# Side-chain swaps in a minibinder against Enterococcus signal peptidase I

A binder for a surface of strands and loops faces a chemical problem: it must cover nonpolar groups while compensating any polar groups it strips of water. Here a 63-residue minibinder is varied against such a surface on signal peptidase I from Enterococcus. All structures and binding effects are computed from modelled interfaces, not measured.

Target: MKQNNLNQQTADLGKEQAVDSKFASTPESKKKKVKKRLILILAFLGLATLGFFHTRYIIHPVSGSSMEPTIHDGAQVVIEKTQKVQRYSVVAFSVSKEPGMFVKRIVGIPGDSILVQKQTLILDLGGKGTFQSTLRLELSESIAAELAGKTRIPPNCYFMLGDNTDVSQDSRRFGYVKKTQIEGVLKSIFP

Starting binder: MSFRPFGFSPEQMKKMQEDFKEILKQHPNLTKEQQERVFQRLMDLWYLNGQGLEFDVDEFFKQ

In silico complex, binder last:
């Protein structure tokens, strides 16, 4: 007799009982209605889960070899839509004037100490000006001029580098990537 | 505290976690912020050299 418990205010009683009758309240008829509602609820939850997943993730192919050996040309990457990033995160981002989405590794983060000597960037990895661990990078002439005399990576700015440094086009050529340009963080690769 | 940057091998990640745990055992007074800096330093060494090199935690924090 749970029929009256759960959905009495829905007025479901009247319609079914008016049909024929006096037998509308059999337990098996109610069990079928409950099962049908459960199937619909599960279907709705499935659709909601797919919709939530679609809003949180991007699946995108990678072209080129700039992230080898980490990501091979033609691999599919799963990107979580977030701007919560850390040094060495692999991120997807956009660059103005360039079509498509770039995938590179963050090696410089806001507040990192830097030194530019001619066209060489010396990046102090987390040393806060001690330069105990440094990454030395050759900049394009225009980016070297832009960074000349600067001593720190500005707030909300990131320096990107491809894992295949010999072929990658990254911040050495187009400069910092702003946090607002970051579309997400790589979570997995397949195949 | 764990960073899990994509692209390090499972063996590399395991070694970094083991080194990190050992440092925490030897320096139990590190603040949470200091622990983050130590782990970040281990990742820096791994990125630069392709392996973790031992570093002196006490010297690291004298600066």
């Amino acid at each position: 007799m749970k029929q009256n418990n759960l959905n009495q205010q829905t007025a479901d009683l009247g319609k079914e009982q008016a049909v024929d009758s006096k037998f509308a309240s059999t337990p098996e008829s109610k069990k079928k209605k409950v099962k049908k509602r459960l199937i619909l609820i599960l279907a709705f939850l499935g659709l909601a889960t797919l919709g939530f997943f679609h809003t949180r993730y991007i699946i995108h192919p990678v072209s080129g070899s700039s992230m080898e050996p980490t990501i091979h040309d033609g691999a599919q990457v799963v990107i979580e839509k977030t701007q919560k990033v850390q040094r060495y995160s692999v991120v997807a981002f956009s660059v103005s004037k360039e079509p498509g989405m770039f995938v590179k590794r963050i090696v410089g983060i806001p507040g990192d100490s830097i030194l530019v000597q001619k066209q060489t960037l010396i990046l102090d990895l987390g040393g806060k000006g001690t330069f105990q661990s440094t990454l030395r990078l050759e900049l394009s002439e225009s980016i070297a001029a832009e960074l000349a005399g600067k001593t720190r990576i500005p707030p909300n700015c990131y320096f990107m580098l491809g894992d295949n440094t010999d072929v990658s086009q990254d911040s050495r050529r187009f400069g910092y990537v702003k946090k607002t340009q970051i579309e997400g963080v790589l979570k997995s690769i397949f195949p | 505290m764990s960073f899990r940057p994509f692209g390090f091998s499972p063996e590399q990640m395991k070694k970094m976690q083991e080194d990190f745990k050992e440092i925490l055992k030897q320096h139990p007074n590190l603040t949470k912020e200091q622990q983050e800096r130590v782990f970040q330093r281990l990742m820096d060494l791994w990125y630069l050299n392709g392996q973790g090199l031992e570093f002196d935690v006490d010297e690291f924090f004298k600066q």

Every swap is made in the binder, on the best design so far. The starting design has no reliably modelled position on the target.

## 1. S2E

S2E places an acid in the N-terminal loop, where the serine has no assignable contacts. Versus the starting design, it is predicted to bind about equally well and is not kept. The binding mode remains unresolved.

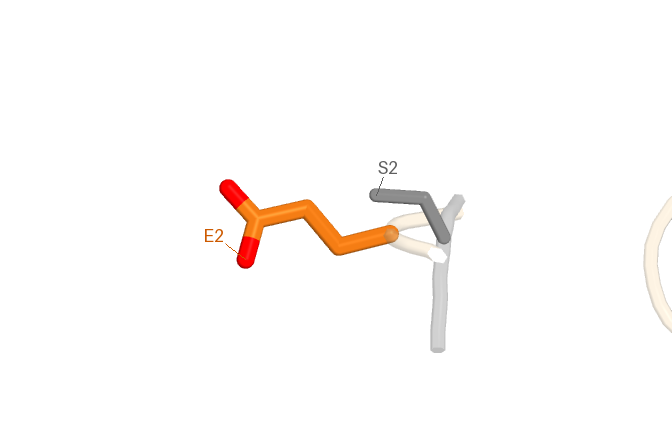
S2E, with no target residue near enough to draw; close-ups show old side chains in gray, new ones in orange and target residues in blue. These views use one predicted model apiece and draw its polar contacts as dashes; a bond that most other predictions lack is treated as absent in the text.

## 2. F3Y

F3Y adds a hydroxyl to a loop phenylalanine whose partners are unknown. The variant is predicted to associate about as readily as the starting design and is set aside. Its placement is equally uncertain.

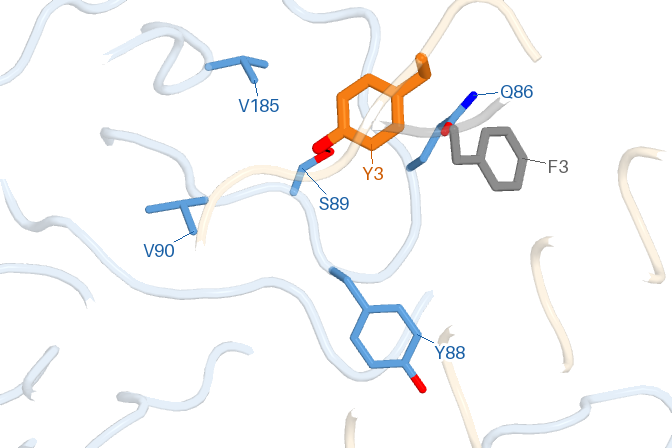
F3Y beside target Q86, Y88, S89, V90 and V185.

## 3. L48I

L48I moves a side-chain branch closer to the backbone in helix 2, at a position without established contacts. In its presence, predicted binding appears unaffected, and leucine stays. No dependable interface emerges.

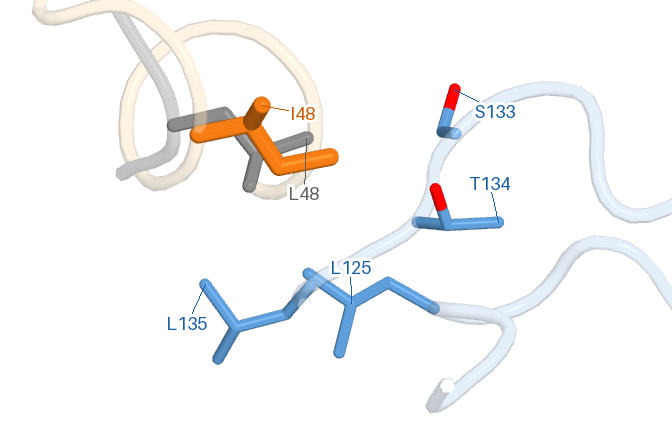
L48I beside target L125, S133, T134 and L135.

## 4. M43F

M43F replaces a flexible helix 2 methionine, also without known partners, with a rigid ring. The computed effect on binding is negative, and the swap is dropped. With neither complex reliably modelled, contacts cannot explain the loss.

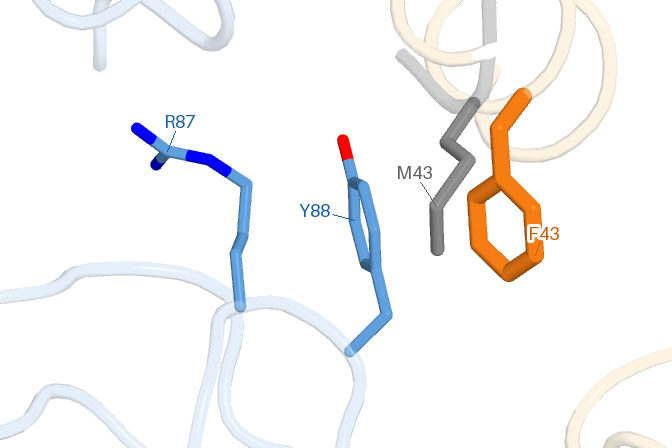
M43F beside target R87 and Y88.

## 5. Y47H

Y47H puts a smaller, more polar ring in helix 2, where the tyrosine's contacts are undefined. Versus the starting design, it is predicted to bind worse and is rejected. The interface is again too uncertain to supply a reason.

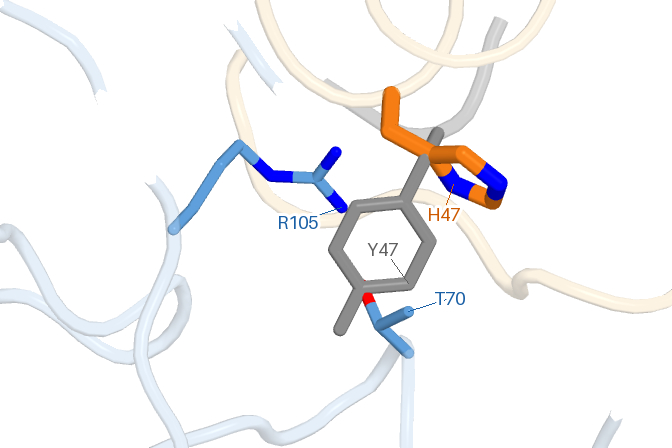
Y47H near target T70 and R105, with the old binder superposed on the new pose.

## 6. Q40S

Q40S shortens a polar helix 2 residue that has no identified partner. The variant is expected to associate about as readily as the starting design, so glutamine remains. The pose is still unsettled.

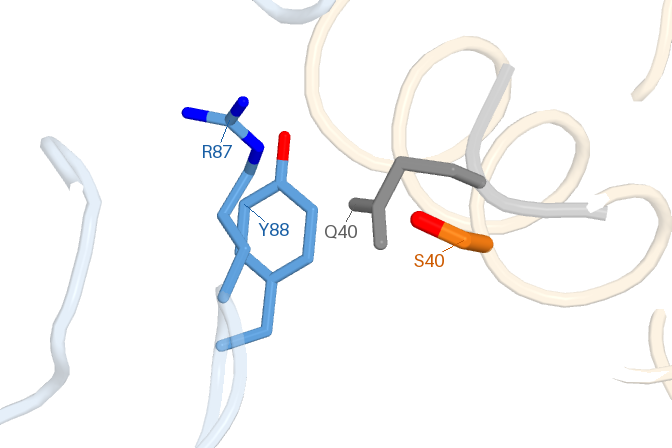
Q40S beside target R87 and Y88.

## 7. F6N

F6N exchanges a loop phenylalanine, with no assignable contacts, for a small amide. In its presence, predicted binding appears greatly enhanced, and this becomes the best design so far. A credible complex now forms, with N6 resting against target Q86. A compact polar residue may suit this polar neighbour, or asparagine may favor a loop shape that fits the target.

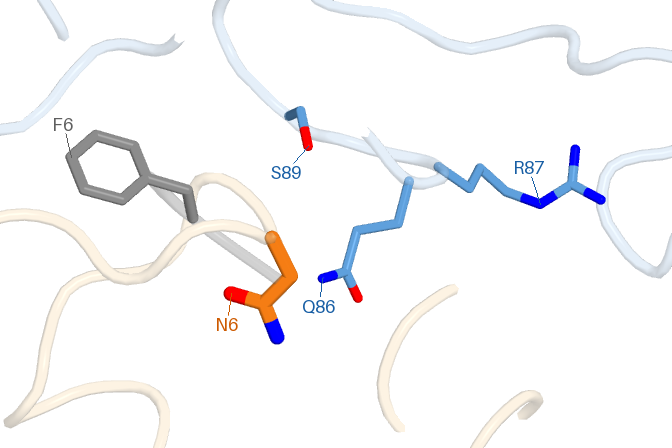
F6N near target Q86, R87 and S89, with the old binder superposed on the new pose.

## 8. F8Y+R41A+Y47R+F60Y

Before these swaps, binder F8 lies against target Y88, R41 hydrogen-bonds to target S133, Y47 covers target Y88, R105, V107 and L135, and F60 meets target Q132. The computed effect on binding is strongly negative, and all are discarded. The defined pose disappears. Y47R could bring a positive charge against target R105, and R41A removes a hydrogen-bonding side chain, but neither is tested alone.

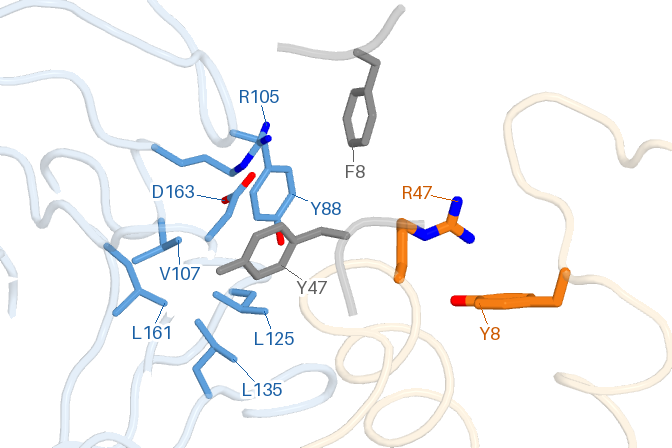
Y47R and F8Y near target Y88, R105, V107 and L135.

## 9. N6K

N6K substitutes a long cation for the asparagine touching target Q86. Versus the best design so far, it is predicted to bind far worse, so N6 stays. The binder can no longer be placed reliably. Polarity alone thus seems insufficient here; lysine's length, or its charge near target R87, may interfere.

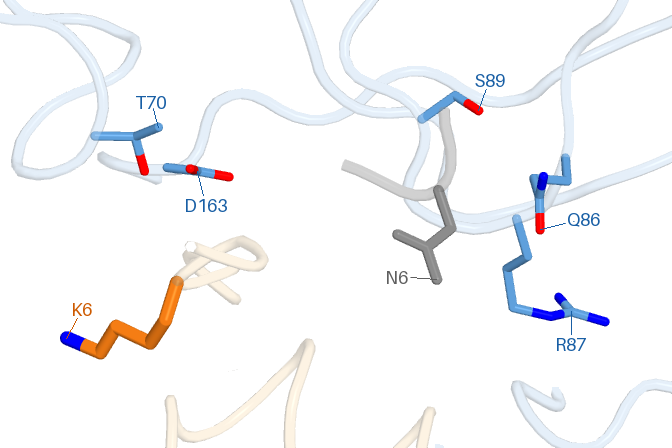
N6K near target Q86, R87 and S89, with the variant superposed on the earlier pose.

## 10. F3L

F3L replaces a ring that contacts target T70, L186, K187 and I189, at a position sharing a backbone hydrogen bond with K187. The variant is predicted to associate more readily than the best design so far and succeeds it. L3 retains that bond and nestles against target V90 and L186, while binder Y47 loses touch with target L135. Leucine probably fits these aliphatic strand residues better than a flat ring.

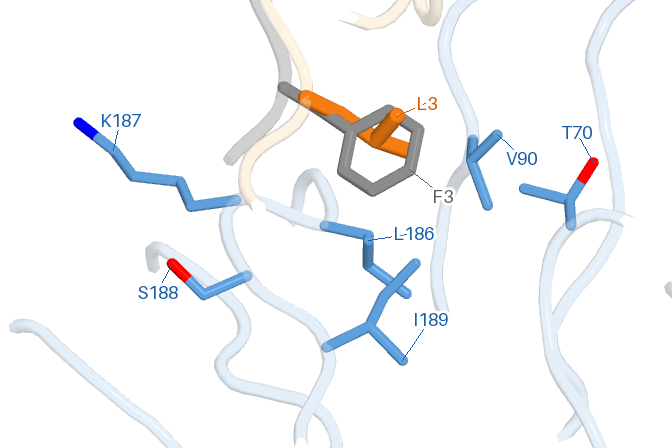
F3L beside target T70, V90, L186, K187 and I189.

## 11. S2E

S2E now replaces a serine that just grazes target K187 and S188. In its presence, predicted binding appears unaffected, and serine is retained. E2 gains a hydrogen bond to target S188, but binder L3 loses contact with target L186. The two changes may cancel, or the bond may offer little over hydration.

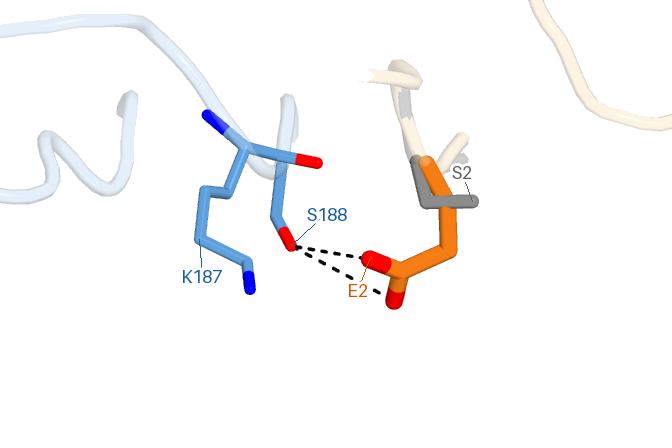
S2E beside target K187 and S188.

## 12. P5E+R41K+Q51E+E54P

Binder P5 hydrogen-bonds through its backbone to target S89, while R41 touches target Q132 and bonds to S133. Loop residues Q51 and E54 make no lasting target contact. The computed effect of the four swaps on binding is positive, and all are carried forward. E5 preserves the backbone bond, K41 bonds to both target S133 and the Q132 backbone, and E51 and P54 remain outside the interface. Lysine's added bond may help, as may altered loop flexibility, but the contributions cannot be separated.

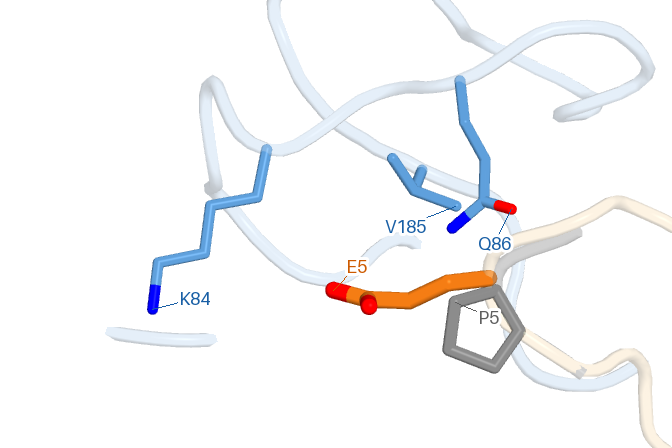
P5E beside target K84, Q86 and V185.

## 13. N6I+F8L+K41M+F60H

Binder N6 and F8 touch target Q86 and Y88 respectively, K41 bonds to target Q132 and S133, and F60 meets Q132 through packing and a backbone hydrogen bond. Versus the best design so far, the variant is predicted to bind far worse and is abandoned. No trustworthy pose survives. Methionine cannot reproduce lysine's hydrogen bonds, though any of the swaps could contribute.

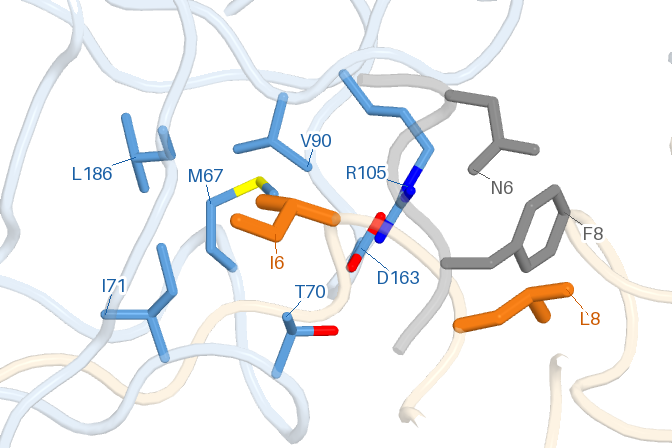
N6I and F8L near target T70, V90, R105 and L186, with the variant superposed on the earlier pose.

## 14. N6F+L42I+F61L+Q63N

Binder N6 touches target Q86 and Q63 touches target Q132; helical L42 and F61 have no persistent target contacts. The variant is predicted to associate far less readily than the best design so far and is rejected. F6 still reaches Q86, N63 only brushes target T130 and Q132, and binder F60 loses its backbone bond to Q132. Round 7 makes the restored phenylalanine a suspect, although L42I and F61L could disturb the binder's own packing.

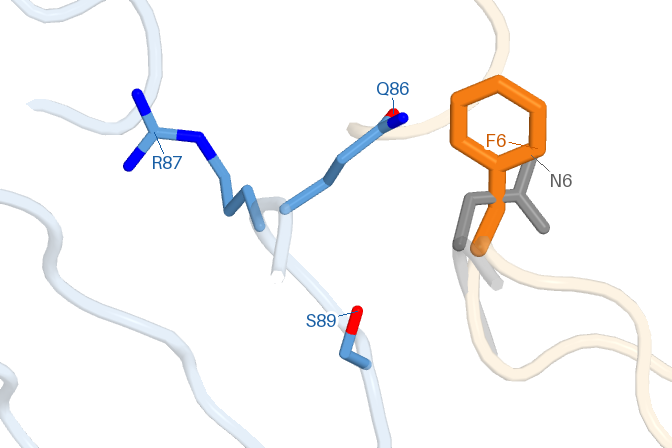
N6F beside target Q86, R87 and S89.

## 15. Q63N

Q63N alone shortens the terminal residue lying against target Q132. In its presence, predicted binding appears unaffected, and glutamine stays. N63 skims target T130 and Q132, while binder M1 gains packing against target I189. This swap therefore seems an unlikely cause of the loss in round 14.

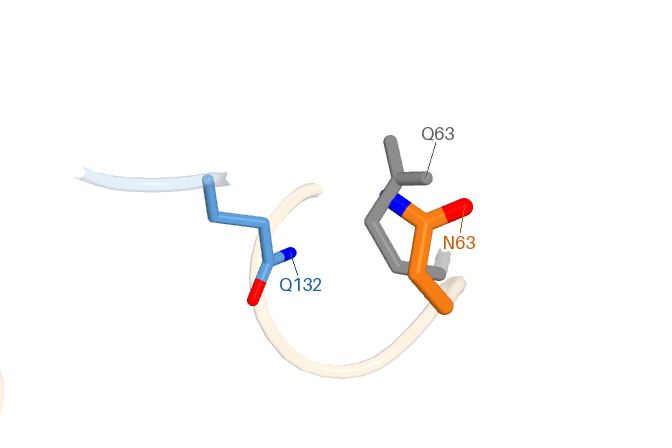
Q63N beside target Q132.

## 16. M1K+K41R+D44N+F60L

Binder M1 pairs backbones with target I189, and K41 and F60 engage target Q132, with K41 also bonding to S133. Binder D44 hydrogen-bonds to target Y88 and contacts L125 and S133. The computed effect on binding is strongly negative, and none is kept. The pose becomes indeterminate. Arginine at 41 supported a defined complex earlier, so suspicion falls more on the other swaps, including the loss of D44's charged acceptor.

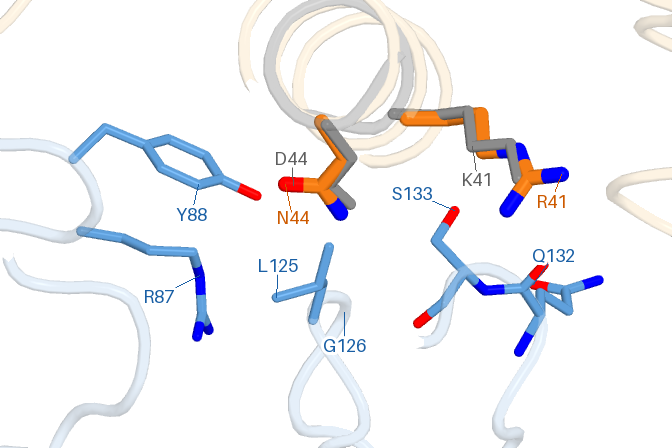
D44N and K41R near target Y88, L125, Q132 and S133, with the variant superposed on the earlier pose.

## 17. E5A+N6S+G7I+K41T

The backbones of binder E5 and G7 bond to target S89 and R105 respectively, N6 touches target Q86, and K41 bonds to target Q132 and S133. Versus the best design so far, the variant is predicted to bind far worse and is discarded. Its placement is unreliable. Isoleucine may forbid a backbone shape open to glycine, and threonine lacks lysine's reach, but neither cause is isolated.

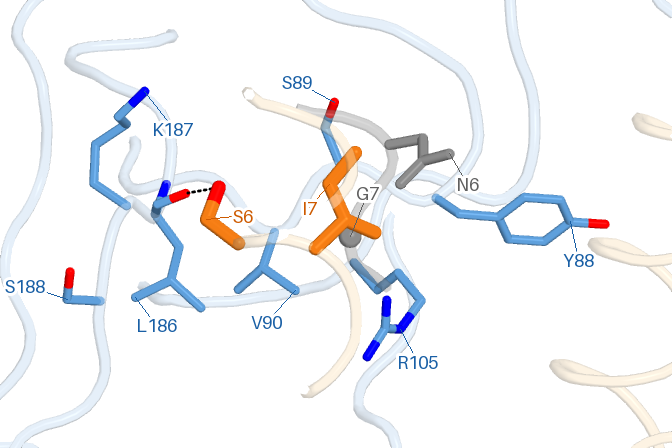
G7I and N6S near target Y88, S89, V90 and R105.

## What the target wants

The best design overall comes from round 12. It carries F3L+P5E+F6N+R41K+Q51E+E54P and is predicted to bind far better than the start, with a confidently modelled interface.

Final binder: MSLRENGFSPEQMKKMQEDFKEILKQHPNLTKEQQERVFQKLMDLWYLNGEGLPFDVDEFFKQ

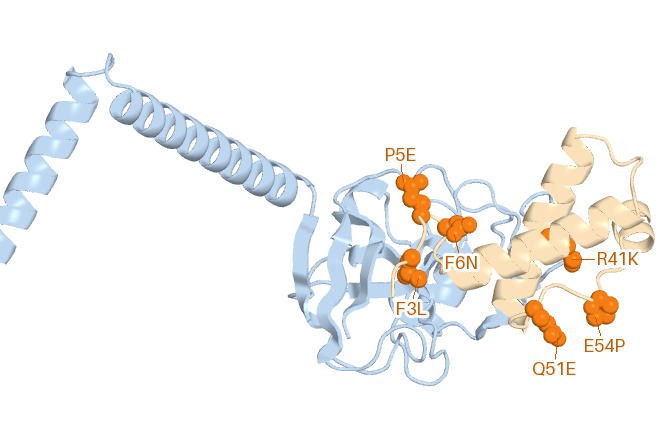
The final complex, with the target in pale blue, the binder in pale orange and side chains differing from the start as orange spheres.

The predictions favor an N-terminal segment whose backbone, at binder positions 1, 3, 5 and 7, hydrogen-bonds to target I189, K187, S89 and R105 respectively. Single swaps support asparagine at position 6, beside target Q86, and leucine at position 3, which finally contacts target V90, L186 and I189.

In the model, binder F8, M43 and Y47 surround target Y88 with nonpolar surface, while D44 hydrogen-bonds to it. Y47 also covers target R105 and V107, and L48 meets target L125. A long hydrogen-bond donor at 41 and the ring of F60 engage the target's Q132–S133 loop. These side-chain preferences are less certain, since they rest on contacts, combined swaps or unresolved poses.

The predictions argue against phenylalanine or lysine at binder position 6 and, more tentatively, against phenylalanine at 43 or histidine at 47. They also discourage replacing several interface residues at once when G7, F8, D44 or F60 is among them, while the swaps tried at terminal positions 2 and 63 offer no expected gain.